The target is a PemK/MazF family toxin from a type II toxin-antitoxin system of an unclassified Devosia. Its binding site combines hydrophobic strand residues with charged and polar loops, and the binder is an antibody Fv.

Target sequence: MKRGDVVIVALPGDLGKPRPALVLQSDLYAETSSVTVVPITSTIIAGSSVRVSLQPTRENGLRDASQIMTDKVTTVPRSKIGQVAGAVDETTMQSLTSRLALFLGFV

Starting design: VH: QVQLVQSGAEVKKPGASVKVSCKASGYTFTEYNIVWVRQAPGQGLEWMGDLRADSGGAFYSENFKGRVTMTRDTSTSTVYMELSSLRSEDTAVYYCARKLKDDFYLDHWGQGTLVTVSS VL: DIQMTQSPSSLSASVGDRVTITCQASQDIVGTLSWYQQKPGKAPKLLIYYADELEDGVPSRFSGSGSGQDYTLTISSLQPEDFATYYCLQINLIYVTFGQGTKLEIK

Predicted starting complex, target first:
């Protein structure tokens, strides 16, 4: 499991339903007991400044047109992460990184 | 009221094709994917593939890739599954079922369509 | 590919008995497991989703549990209408896999 992987996670809280997520943390931190991810949804909001669009591809393992929710960065225990289904391409990862830097105020 | 109504039983000869329809009603057709599952007599359930109602894109099980095609008609809220090069082991009941996008379970099923392949 | 191993393959029980059916995944599926009941000549019917969530209209004598690779369906007090075949199902981003089924028969 590495940065850019698409996984299924069980999110904390009352809605602990499984959902796709993208591994965000650097590969330098592969031994942590928890993993920082961003959720992916197929509920599309057009024109959102905090969403990065993804189309389904064989490489990313998604089945539906989706958006990465850059405003919903979440950390979950490794026990709440299922198998790797695919990986997001580098261009999308660069766009995500730029959007996330803006959201977090890194400028 | 959610309904998935499938076409009637079919009898086919080996080498032929069959096209089964699944008409959806009572929900927003493009919000759900349609999953096709078959069951040979006395056997368990076998996934064939699924279709995205919004885009028309399909994913097929490796066991059926090359022989199965799934399509839809959004104007009639209908999904089709066509299986070609039929053989006797394709005799089964074929089901359509729906899955909400982002969910991982099948909440409603069609009544099933018996396809019999006999010489 | 994910394999789902369901046991037992068949089971005889009496009305009023407590019954347990198990399903084991070949890898961690993070609770993406659902249970279905099928009566002869009928389509399967959803009982339990996300391992332990009861579908609306399903009697409370049905319950699900488990995590990781190991999942269980329990019927706390069998009724005459519960004699059927039961299937577990796993859906992830790539694969849809059924267990082999458990035929529950009247003793």

All structures are computed, and every outcome rests on a predicted interface score without experimental confirmation. Numbering runs sequentially along each chain, not by an antibody scheme. Binder residues are marked heavy or light, and all others belong to the target.

Initially, heavy Phe104 and light Leu93 cover a hydrophobic patch formed by Ile8, Pro18, Pro20 and Ala85. Heavy Asp50, heavy Arg52 and heavy Asp103 form salt bridges with Arg63, Asp64 and Lys17, respectively. Each round is compared with the reference, the best design so far.

## Round 1

Heavy Asn33Phe with light Asn92Asp/Tyr95Glu is a predicted gain and becomes the reference. In CDR-H1, the phenylalanine lies against Arg63 and Asp64, where asparagine only grazed Asp64. In CDR-L3, light Asp92 turns a marginal contact with Gln83 into a hydrogen bond, while light Glu95 remains peripheral. Either new interaction could contribute.

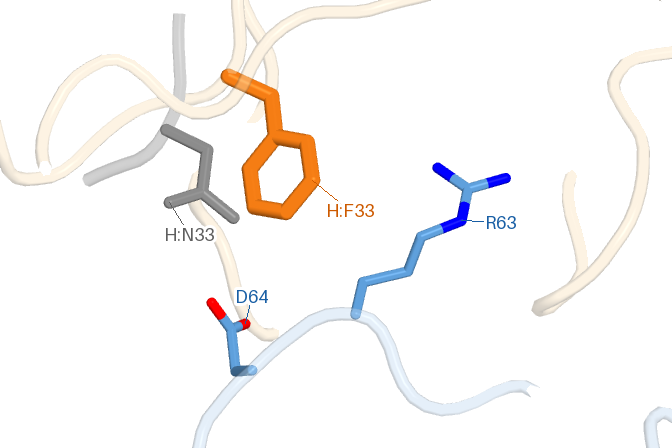
Heavy Asn33Phe beside Arg63 and Asp64, with the old side chain gray, the new one orange and target residues blue. Each close-up shows one of several predicted models, with close polar atoms joined by dashes; the discussion ignores those that don't recur across predictions.

## Round 2

Light Val30Thr is inferior by the score. This CDR-L1 residue keeps Ile8 and Ile81 but exchanges Lys80 for Val9. Threonine has nearly the shape of valine, so the cost probably comes from placing a hydroxyl among nonpolar side chains.

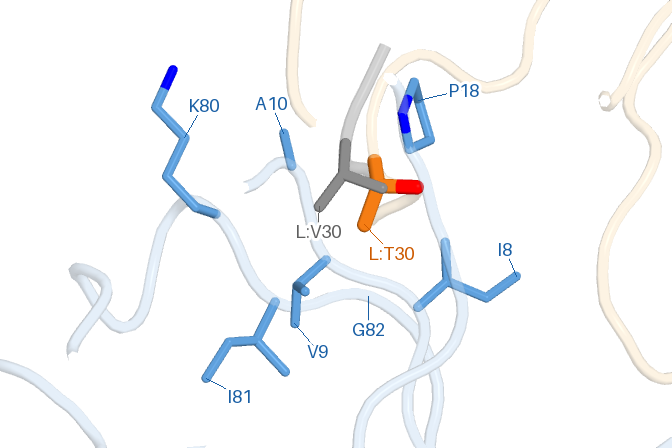
Light Val30Thr with Ile8, Val9, Lys80 and Ile81.

## Round 3

Light Thr32Tyr/Glu95Leu gives a large predicted loss. In the reference, the CDR-L1 threonine rests on Pro18 and the glutamate skims Gln83, but the variant cannot be placed reliably. Crowding near Pro18 is plausible, although neither mutation can be blamed individually.

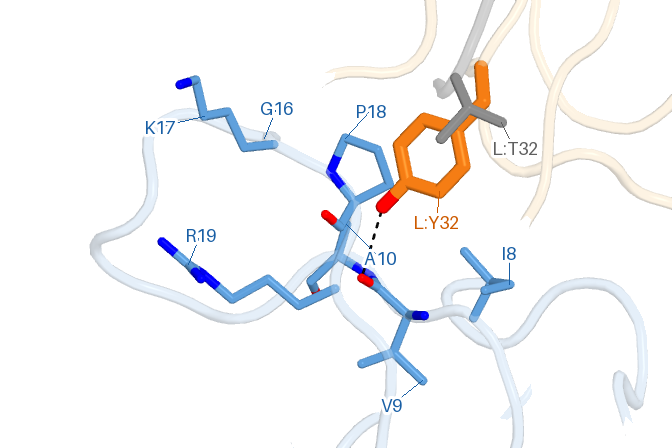
Light Thr32Tyr with Ile8, Lys17 and Pro18.

## Round 4

The heavy Phe104Leu variant is predicted to bind more weakly. The CDR-H3 ring spans Ile8 and Pro18, whereas leucine retains only Pro18. A new hydrogen bond from heavy Asp102 to Thr43 apparently fails to offset the reduced hydrophobic cover.

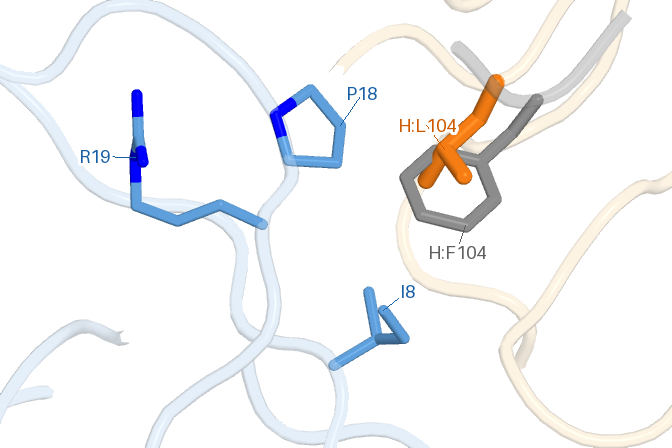
Heavy Phe104Leu with Ile8, Pro18 and Arg19.

## Round 5

Heavy Asp54Glu is predicted to be advantageous and is carried forward. Both acids at this CDR-H2 position sit near the similarly charged Asp64, so the contacts do not explain the gain. The longer side chain may give the carboxylate more freedom to ease that repulsion.

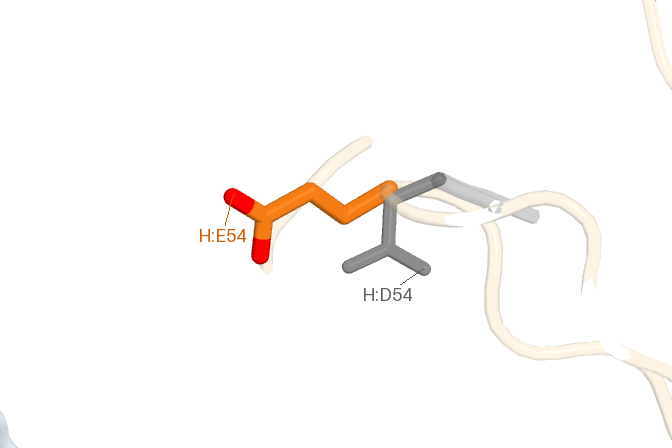
Heavy Asp54Glu, with no target residue near enough to be drawn.

## Round 6

Light Tyr50Phe is far inferior by the score. Either ring in CDR-L2 lies against Lys17 and Pro18. Elsewhere, light Leu93 loses Pro20 and heavy Phe33 gains Asp64. The hydroxyl appears important, but these modest shifts leave the size of the loss unexplained.

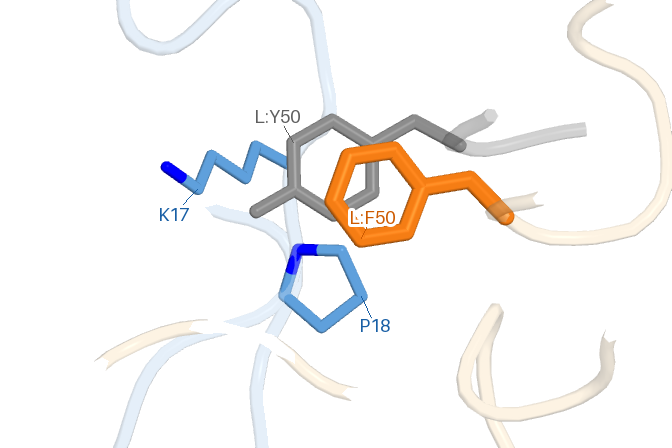
Light Tyr50Phe with Lys17 and Pro18.

## Round 7

Heavy Asp102Trp with light Val30His/Glu95Leu is predicted to be severely damaging, and no dependable model of the complex emerges. The mutations remove a CDR-H3 hydrogen bond partner for Ser42, replace the valine against Ile8, Lys80 and Ile81, and neutralize the acid near Gln83. Added bulk and lost charge are both possible causes.

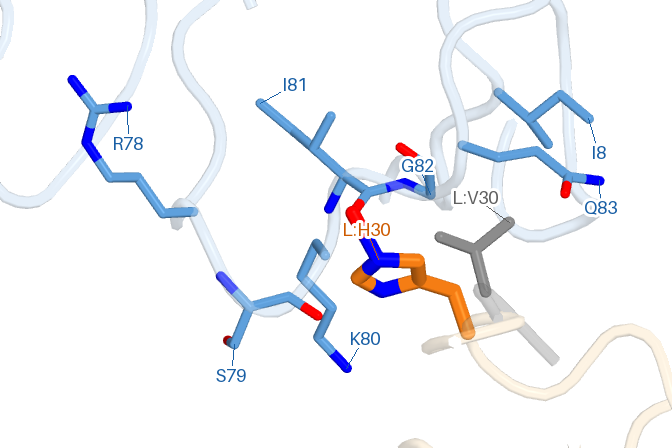
Light Val30His with Ile8, Lys80 and Ile81.

## Round 8

Heavy Asp102Gly is a predicted loss. The hydrogen bond to Ser42 disappears, leaving only glancing contacts with Lys17, Pro18, Ser42 and Asp64. Besides removing a polar anchor, glycine may make CDR-H3 more flexible.

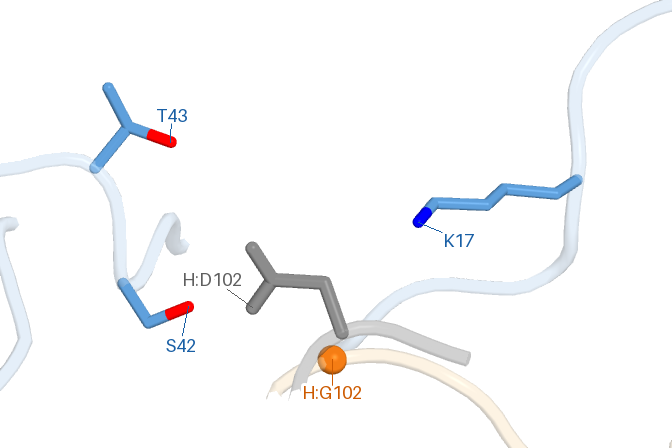
Heavy Asp102Gly with Lys17, Ser42 and Thr43.

## Round 9

With heavy Phe33Asn and light Asp92Asn, the design is predicted to bind much more weakly. These reversions give up the ring against Arg63 and the hydrogen bond to Gln83. Heavy Asn33 now bonds to Asp64, heavy Arg52 leans on Arg63, and heavy Asp102 adds bonds to Thr41 and the Ser42 backbone, evidently without compensating. At least one of the two reverted residues therefore seems to matter.

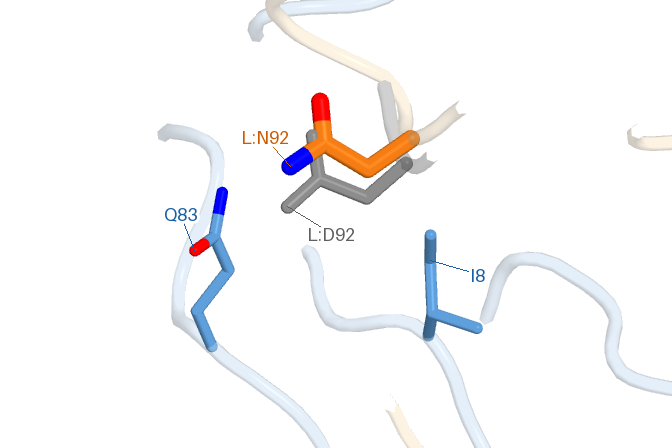
Light Asp92Asn with Ile8 and Gln83.

## Round 10

Heavy Lys101Phe with light Glu95Asp is inferior by the score. Both positions were peripheral, and now the CDR-H3 phenylalanine meets Ser42 while the aspartate hydrogen bonds to Gln83. However, heavy Asp102 trades its Ser42 bond for a salt bridge with Lys17. As in round 8, losing that bond may be the cost.

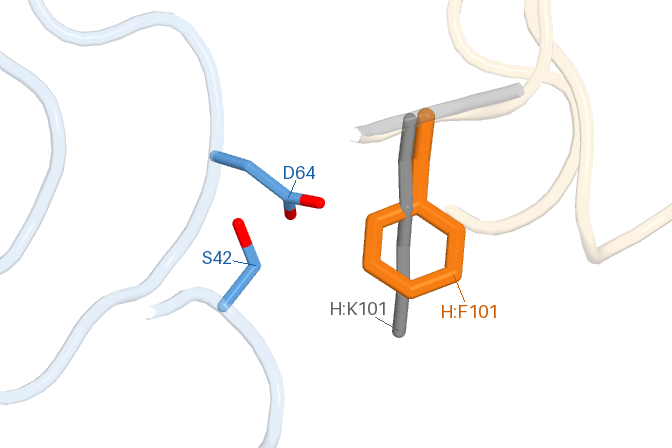
Heavy Lys101Phe with Ser42 and Asp64.

## Round 11

Heavy Phe59Tyr with light Val96Thr is superior by the score and becomes the reference. The CDR-H2 ring keeps Arg63 and also reaches Arg58, to which heavy Ala58 gains a backbone hydrogen bond. This may outweigh light Leu93 losing its Pro20 contact and its backbone bond to Arg63. Light position 96 in CDR-L3 has no persistent target contact in either form, though an indirect contribution is possible.

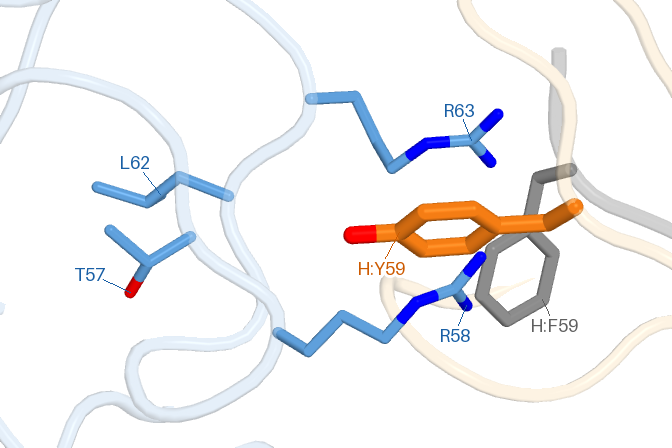
Heavy Phe59Tyr with Arg58 and Arg63.

## Round 12

Light Leu93Trp brings a large predicted loss. The CDR-L3 leucine fits against Ile8 and Ala85, while the tryptophan variant has no credible docked arrangement. The indole is probably too large for this space.

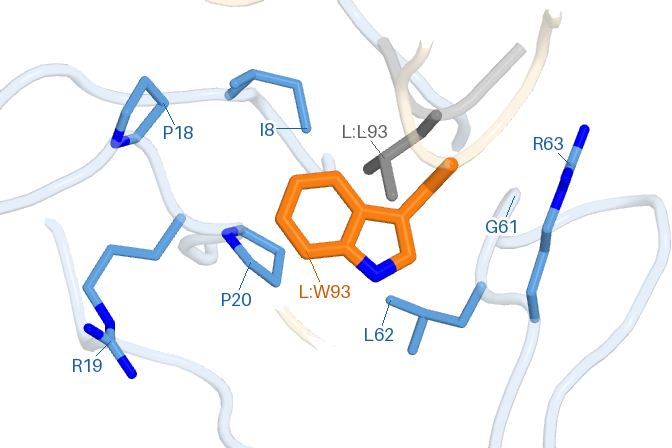
Light Leu93Trp with Ile8, Pro20 and Arg63.

## Round 13

Heavy Tyr59Arg with light Ile94Pro is predicted to be damaging. Arginine puts a positive charge near Arg63 in place of the ring contacts, and the heavy Ala58 bond to Arg58 is lost. In CDR-L3, proline keeps Ala85 but loses Gln83, while light Val30 picks up Gly82. Repulsion and a constrained loop could both contribute.

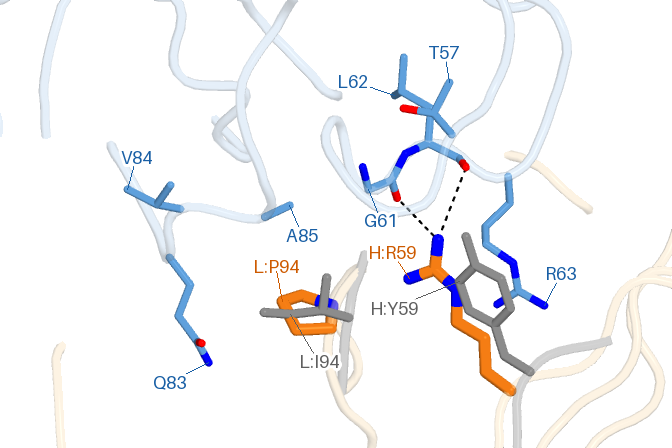
Heavy Tyr59Arg and light Ile94Pro with Arg63, Gln83 and Ala85.

## Round 14

The heavy Asp50Ser/Tyr59Ile/Phe104Trp variant is predicted to bind more weakly. In CDR-H2, the salt bridge to Arg63 gives way to a backbone hydrogen bond, and isoleucine holds Arg63 but not Arg58, which also loses its bond to heavy Ala58. Tryptophan preserves the Ile8 and Pro18 contacts and bonds to the Pro18 backbone, so the loss may arise in CDR-H2, though the effects are not separated.

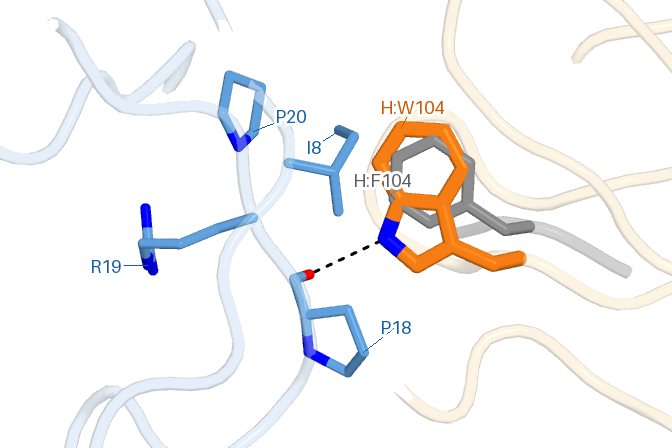
Heavy Phe104Trp with Ile8, Pro18 and Pro20.

## Round 15

Heavy Tyr59Trp with light Thr32Phe is far inferior by the score. Larger side chains replace the tyrosine on Arg58 and Arg63 and the threonine on Pro18, and the binding geometry becomes uncertain. The parallel with round 3 suggests little room for a ring at light position 32, but neither round tests that alone.

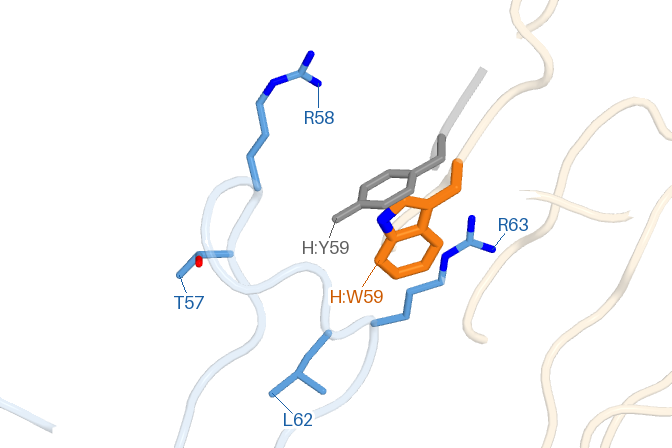
Heavy Tyr59Trp with Arg58 and Arg63.

## The resulting interface

The best design is that of round 11, which is predicted to bind far more tightly than the start. It carries heavy Asn33Phe/Asp54Glu/Phe59Tyr and light Asn92Asp/Tyr95Glu/Val96Thr.

Final design: VH: QVQLVQSGAEVKKPGASVKVSCKASGYTFTEYFIVWVRQAPGQGLEWMGDLRAESGGAYYSENFKGRVTMTRDTSTSTVYMELSSLRSEDTAVYYCARKLKDDFYLDHWGQGTLVTVSS VL: DIQMTQSPSSLSASVGDRVTITCQASQDIVGTLSWYQQKPGKAPKLLIYYADELEDGVPSRFSGSGSGQDYTLTISSLQPEDFATYYCLQIDLIETTFGQGTKLEIK

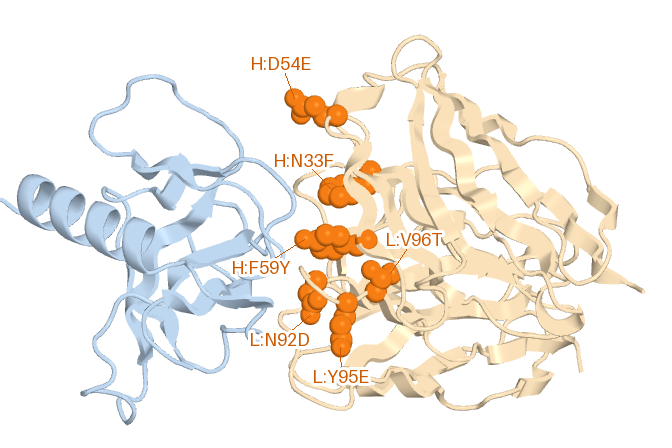
The final complex, with the target pale blue, the binder pale orange and side chains that differ from the start as orange spheres.

Around Arg58 and Arg63, the predictions favor aromatic faces, heavy Phe33 and heavy Tyr59, alongside the countercharge of heavy Asp50. Near Asp64, they prefer glutamate to aspartate at heavy position 54. The surface around Ile8 and Pro18 is best served by heavy Phe104, the aliphatic light Val30 and light Leu93, and light Tyr50 with its hydroxyl. Hydrogen bonds from heavy Asp102 to Ser42 and from light Asp92 to Gln83 complete the interface, together with the retained salt bridges to Lys17 and Asp64.

The predictions disfavor tryptophan at light position 93, a polar residue at light position 30, and smaller side chains at heavy positions 102 and 104. Combined mutations argue more tentatively against rings at light position 32, leucine at light position 95 and added positive charge beside Arg63.